User: Which surface of the Clostridium phage minor head protein does this 70-residue minibinder cover?

Target: MSNKRRKWTNTSFIRDRANCEKLGISAYRWRTSEDQRVRKSHVNMEGVIVFWDDPPNPEELIGEESLQGKHHAGECEGCRCYAESVVVLDLIKWPSKVYYQGKIQIMTKEQFEVIWNSKKQK

Starting binder: NLSLADKIKMKILLKMYKAYYKISSKHRRKRLRNMDPASDAENAMYPAIDDILNPIFFSLARQFLAIANQ

The predicted pose of the binder on its target:
């Protein structure tokens, strides 16, 4: 008898991710419902820019044992989060929090843009 | 390198994108807060609104990116 972690399927998450792949949108801002029911590890992610190819481990980022592993906003069962696509950098207030190289960092628009442009390569 | 017409179109698209972005974000946050709604009307309303907003959002994103990536 084995317990395998069941992959949570959210219609909005799957649709948004597929659309981002089609359009070459490489990043999103992690947003939450901002109520008391948001998981503690996901509260820490509010407003953090995340690249689709580099999912964070929100539990590890706050020093907790990882039960859910690496995942995106809206991916986990019962997740009260969504991925707010990054399309126009001028709509973002800089500097902003960005998850990169295993940690949440504060980046200027120029620092982020170097990484963001590298993700546009074919 | 962008024509005057393309610059004007991008400004219009940016304004429309920002407006739909805010409406879509507000809707999604409300939906998450009401994941277990008590009424049949809310259970029909939130998915229907998302089905309208999602295509509009990505259509605007597509148009903006097509000009920006020229």
């Amino acid at each position: 008898m084995s317990n395998k972690r069941r992959k949570w399927t959210n219609t909005s998450f799957i649709r948004d991710r597929a659309n981002c792949e089609k359009l070459g949108i490489s990043a999103y801002r992690w947003r939450t419902s901002e109520d008391q029911r948001v998981r503690k590890s996901h509260v820490n992610m509010e407003g953090v820019i995340v690249f689709w190819d580099d999912p964070p481990n929100p539990e590890e980022l706050i020093g907790e044992e990882s039960l859910q592993g690496k995942h995106h906003a809206g991916e986990c069962e019962g997740c009260r989060c969504y991925a707010e696509s990054v399309v126009v950098l001028d709509l973002i207030k800089w500097p902003s929090k960005v998850y990169y190289q295993g940690k949440i960092q504060i980046m200027t628009k120029e620092q982020f843009e170097v990484i963001w442009n590298s993700k546009k390569q074919k | 390198n962008l024509s005057l017409a393309d610059k004007i179109k991008m400004k219009i698209l940016l304004k429309m994108y920002k407006a739909y972005y805010k409406i879509s974000s507000k809707h999604r946050r409300k939906r998450l807060r009401n994941m277990d709604p008590a009424s049949d009307a809310e259970n029909a309303m939130y998915p229907a609104i998302d089905d309208i907003l999602n295509p509009i959002f990505f259509s605007l994103a597509r148009q903006f990116l097509a000009i920006a990536n020229q």

Expert: Its two helices cover a hydrophobic patch of leucines and valines and a neighboring stretch rich in charged side chains. All structures and outcomes here are computed rather than measured, with effects on binding inferred from models of the complex.

User: What happens with binder Ala61 to Leu?

Expert: Ala61, in the second helix, rests against target Val87. The variant ranks lower, so the starting design remains the current lead. No reliable placement emerges for the complex; leucine may simply be too large here.

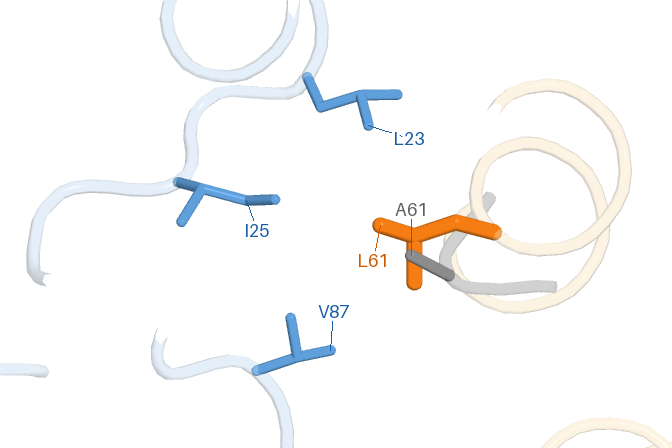
Ala61 to Leu with target Leu23, Ile25 and Val87, showing the old side chain in gray, the new in orange and target residues in blue. Only one of the repeated predictions is pictured each time, with dashes for its possible hydrogen bonds; the discussion ignores those that don't recur across predictions.

User: And Leu14 to Tyr?

Expert: Leu14, in the first helix, touches target Val88 and Leu91. The ranking holds steady, and leucine stays. Tyrosine keeps both contacts and adds target Asp90, suggesting room for a larger residue.

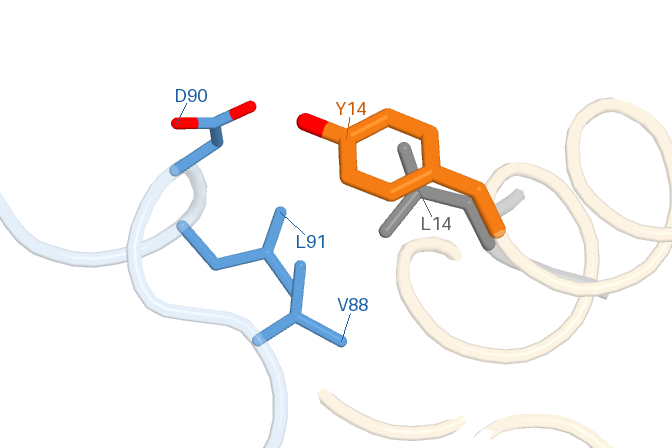
Leu14 to Tyr with target Val88, Asp90 and Leu91.

User: What about Leu32 to Phe?

Expert: This first-helix leucine lies against target Arg80 and Cys81, its backbone hydrogen-bonded to that arginine. Phenylalanine ranks about level and is not kept. It preserves those contacts and reaches target Trp8, Ser33 and Tyr82, so broader contact alone seems insufficient.

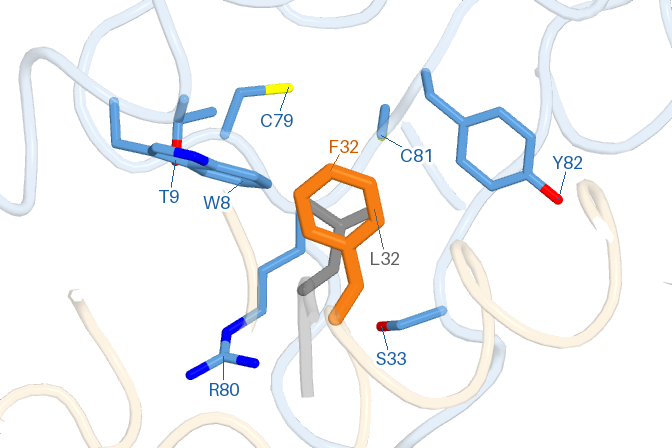
Leu32 to Phe with target Trp8, Ser33, Arg80, Cys81 and Tyr82.

User: Arg29 to Lys?

Expert: From the first helix, Arg29 meets target Thr32 and Ser33 and forms a salt bridge with target Glu34, close to the target's positive Arg31. This step is a near tie, leaving the lead unchanged. Lysine retains both the bridge and the like-charge neighbor, which probably explains why.

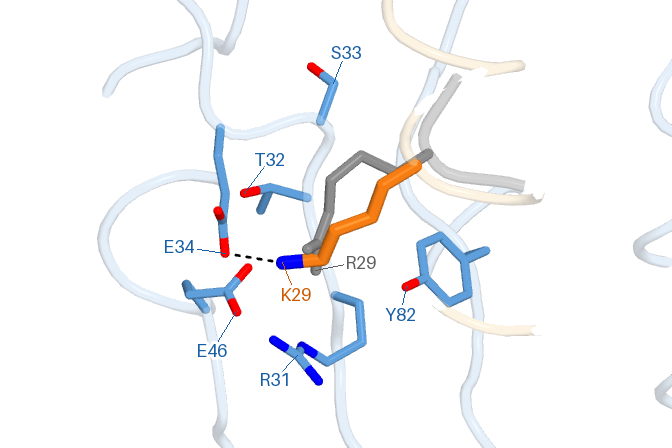
Arg29 to Lys with target Arg31, Thr32, Ser33 and Glu34.

User: How do Tyr17 to Gln and Arg62 to Thr fare together?

Expert: Tyr17, in the first helix, covers target Val87, Val88 and Leu91; Arg62, in the second, touches target Leu23. The pair ranks about the same and is set aside. Glutamine only grazes its patch, while threonine maintains contact. Several polar links elsewhere disappear, apparently at little net cost.

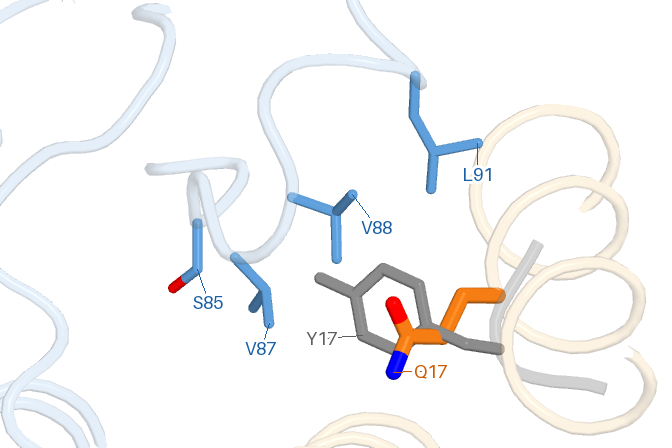
Tyr17 to Gln with target Ser85, Val87, Val88 and Leu91.

User: And Pro47 to Asp?

Expert: Pro47 sits in the second helix without any consistent target contact. The substitution ranks higher and gives a new lead. Aspartate merely brushes target Thr11, so the benefit may come from removing proline, which lacks the backbone hydrogen used in helical hydrogen bonds.

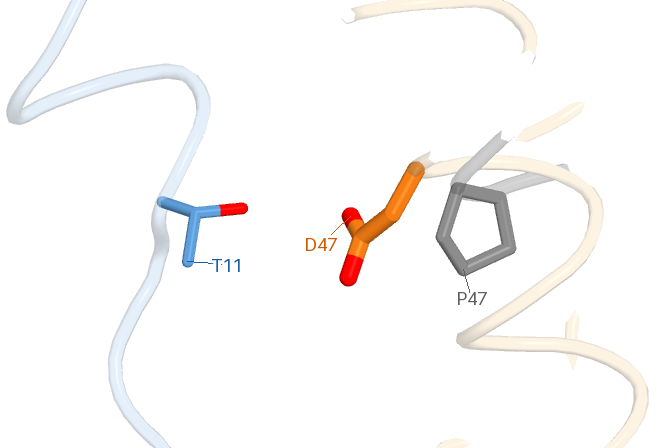
Pro47 to Asp with target Thr11.

User: What does Phe58 to Ile do?

Expert: In the current lead, this second-helix ring contacts target Asn19 and Leu23. Isoleucine ranks far higher and is carried forward. It touches only target Asn19, while binder Phe57 now reaches target Leu23. A smaller side chain may let the helix settle more comfortably.

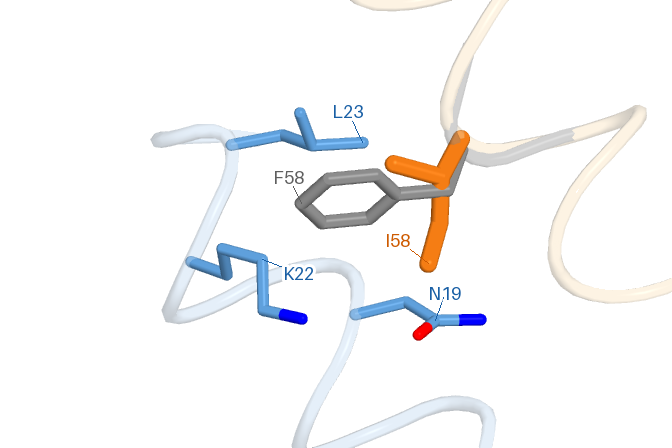
Phe58 to Ile with target Asn19, Lys22 and Leu23.

User: Asp47 to Asn?

Expert: Asp47 now hydrogen-bonds to target Thr11. Little changes in rank, so aspartate remains. Asparagine has no lasting target contact, suggesting that both the charge and the bond are dispensable.

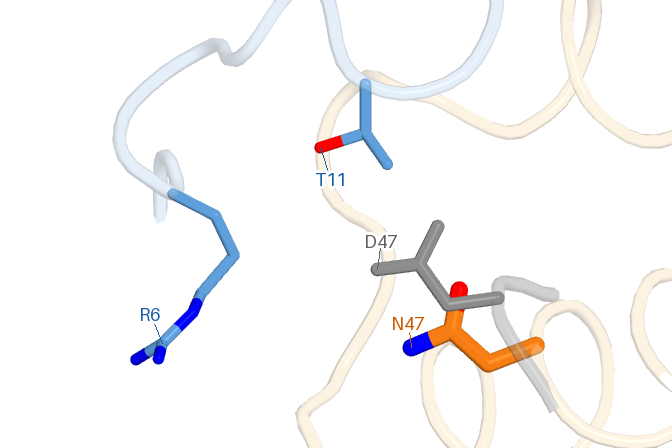
Asp47 to Asn with target Arg6 and Thr11.

User: What about Arg28 to Asn?

Expert: Arg28, in the first helix, pairs with target Asp16 and leans on target Tyr82. The variant ranks alongside the current lead without replacing it. Asparagine keeps the tyrosine contact, and the lost salt bridge seems to matter little.

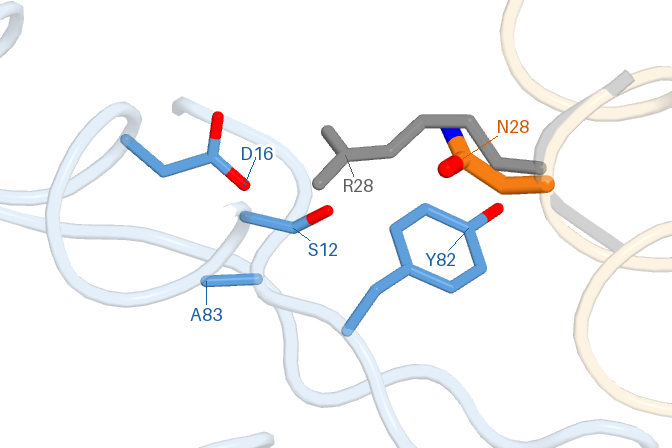
Arg28 to Asn with target Asp16 and Tyr82.

User: And Leu14 to Met?

Expert: Leu14 touches target Val88 in the current lead. The result is roughly even, so leucine is retained. Methionine also reaches target Asp90 and Leu91, but as with tyrosine, the extra reach appears to add little.

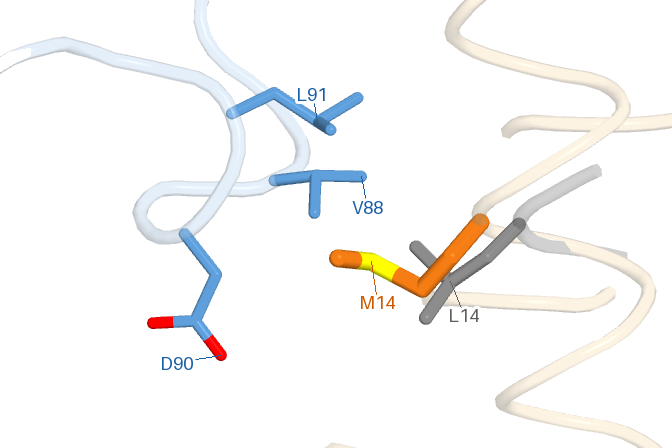
Leu14 to Met with target Val88, Asp90 and Leu91.

User: Asp47 to His?

Expert: This replaces the hydrogen-bond partner of target Thr11. It ranks comparably, and the lead stands. Histidine finds no regular partner, consistent with a position that contributes little directly.

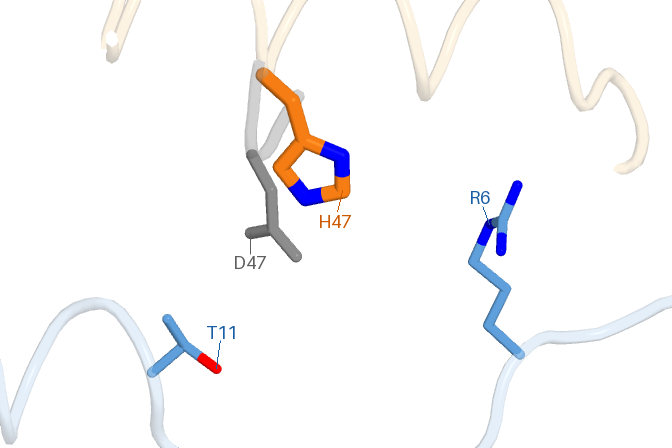
Asp47 to His with target Arg6 and Thr11.

User: What happens with binder Arg31 to Lys plus Phe57 to Ile?

Expert: Binder Arg31, in the first helix, skims target Thr11 and Ser12; Phe57, in the second, nestles among target Asn19, Leu23, Ser85 and Val87. This step ranks far lower and is dropped. Lysine sits near the target's positive Arg15, whose salt bridge to binder Asp51 is lost, and isoleucine makes no stable contact. Repulsion, lost packing or both could be responsible.

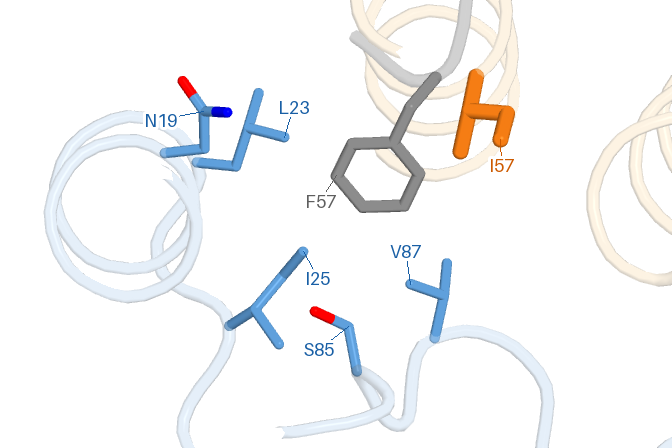
Phe57 to Ile with target Asn19, Leu23, Ser85 and Val87.

User: Asp47 to Thr?

Expert: Again the old residue bonds to target Thr11. The rank is essentially unmoved, and aspartate stays. Threonine does not steadily engage the target, supporting the idea that avoiding proline is what counts here.

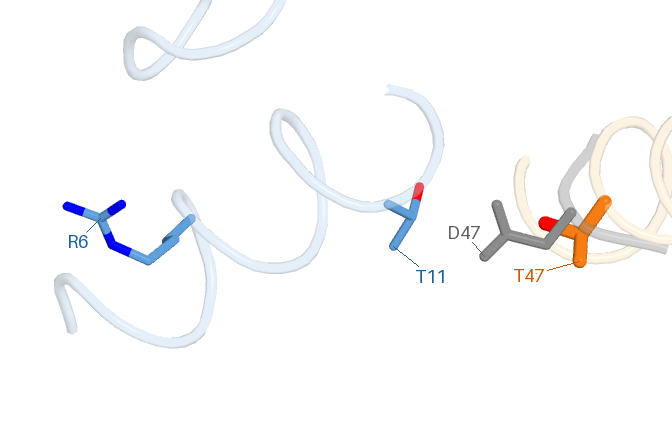
Asp47 to Thr with target Arg6 and Thr11.

User: How about Tyr21 to Asn with Asp50 to Ala?

Expert: Tyr21, in the first helix, lies against target Glu84 and hydrogen-bonds to it; Asp50, in the second, lightly touches target Ser12 and Arg15. Together the substitutions rank far lower, and neither is kept. The modelled arrangement is too uncertain to explain the drop or assign it to either.

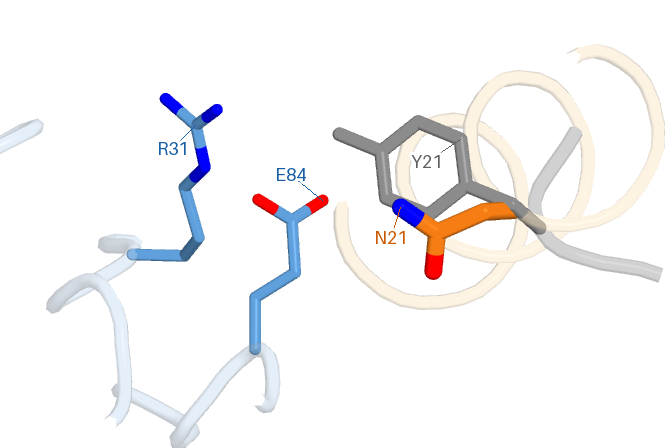
Tyr21 to Asn with target Arg31 and Glu84.

User: And Phe57 to Gln?

Expert: The ring contacts target Asn19, Leu23, Ser85 and Val87. Glutamine ranks on a par with it, so the lead is unchanged. It only grazes target Ser85 and Val87, suggesting that losing the ring does not by itself explain the earlier drop involving this position.

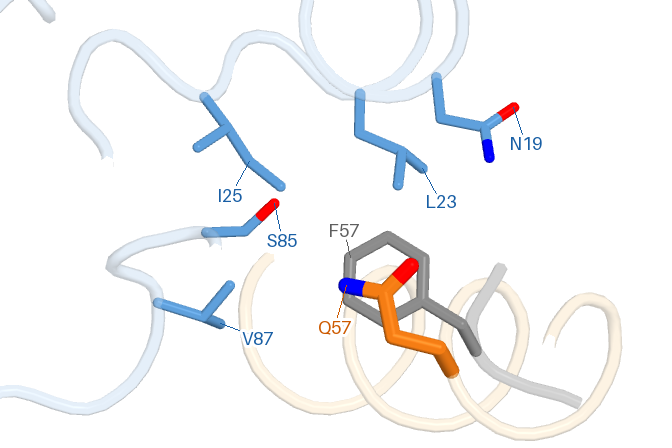
Phe57 to Gln with target Asn19, Leu23, Ser85 and Val87.

User: Arg29 to Asp?

Expert: Arg29 bridges to target Glu34 beside target Arg31. Reversing the charge leaves the rank much the same and is not carried forward. Aspartate pairs with target Arg31 and hydrogen-bonds to target Tyr82, while binder Arg33 picks up target Glu34. This mixed surface apparently accommodates either charge.

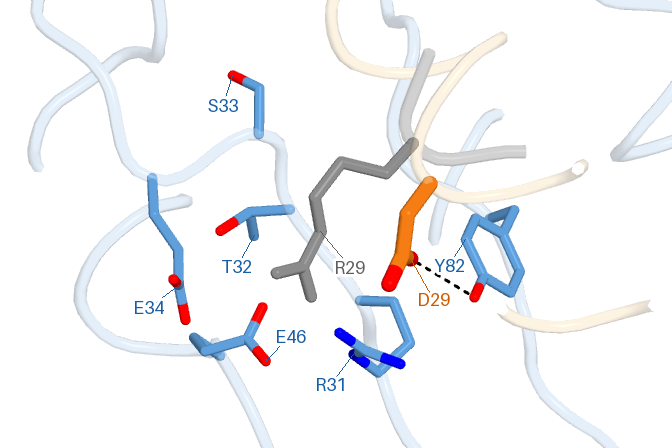
Arg29 to Asp with target Arg31, Glu34 and Tyr82.

User: What about Tyr21 to Leu with Pro37 to Asp?

Expert: Tyr21 touches and hydrogen-bonds to target Glu84; Pro37, in the connecting loop, rests on target Trp8. The pair ranks higher and becomes the current lead. Leucine keeps the packing without the hydrogen bond. Binder Asp37 forms a salt bridge with target Arg37, and binder Asp36 gains one with target Arg80. Charge matching plausibly helps, though neither substitution is tested alone.

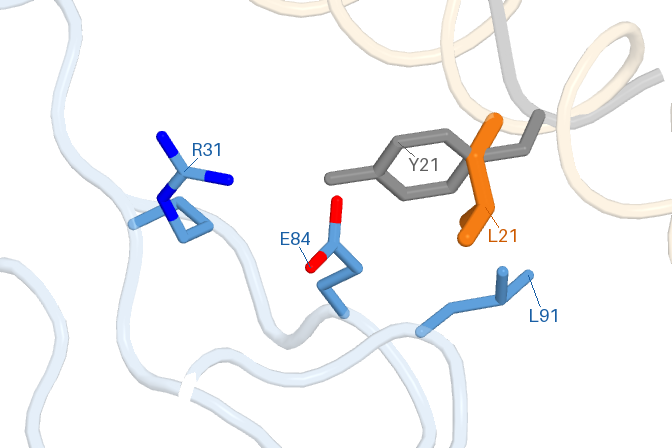
Tyr21 to Leu with target Arg31, Glu84 and Leu91.

User: Which design is best overall?

Expert: The one carrying Tyr21 to Leu, Pro37 to Asp, Pro47 to Asp and Phe58 to Ile. It ranks far higher than the start, with a confidently predicted interface.

Its sequence: NLSLADKIKMKILLKMYKAYLKISSKHRRKRLRNMDDASDAENAMYDAIDDILNPIFISLARQFLAIANQ

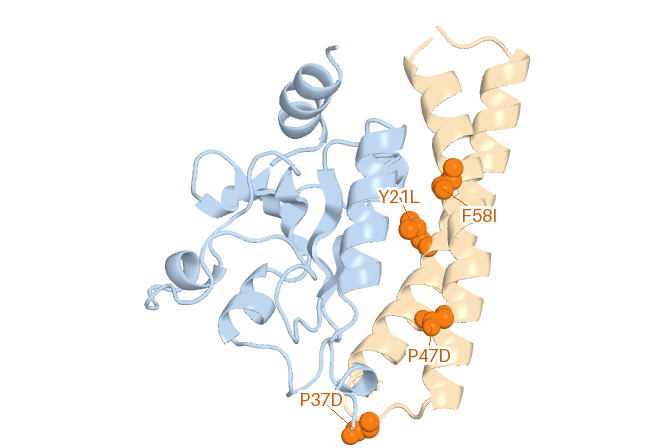
The final complex, with the target pale blue, the binder pale orange and side chains differing from the start as orange spheres.

User: So what does this target want from a binder?

Expert: The predictions favor hydrophobic cover over target Leu23, Val87, Val88 and Leu91, supplied by binder Leu14, Tyr17, Phe57, Ala61, Phe64 and Leu65, although positions 17 and 57 tolerate glutamine. Fit seems to matter more than bulk: alanine is preferred to leucine at 61, and isoleucine to phenylalanine at 58.

On the charged surface, the favored design combines binder Leu21 against target Glu84 with an acidic loop facing target Arg37 and Arg80, and pairs binder Asp51 with target Arg15. Binder position 29 accepts either charge, and 47 takes various polar residues. The predictions argue against proline at 47, Lys31 combined with Ile57, and Asn21 combined with Ala50.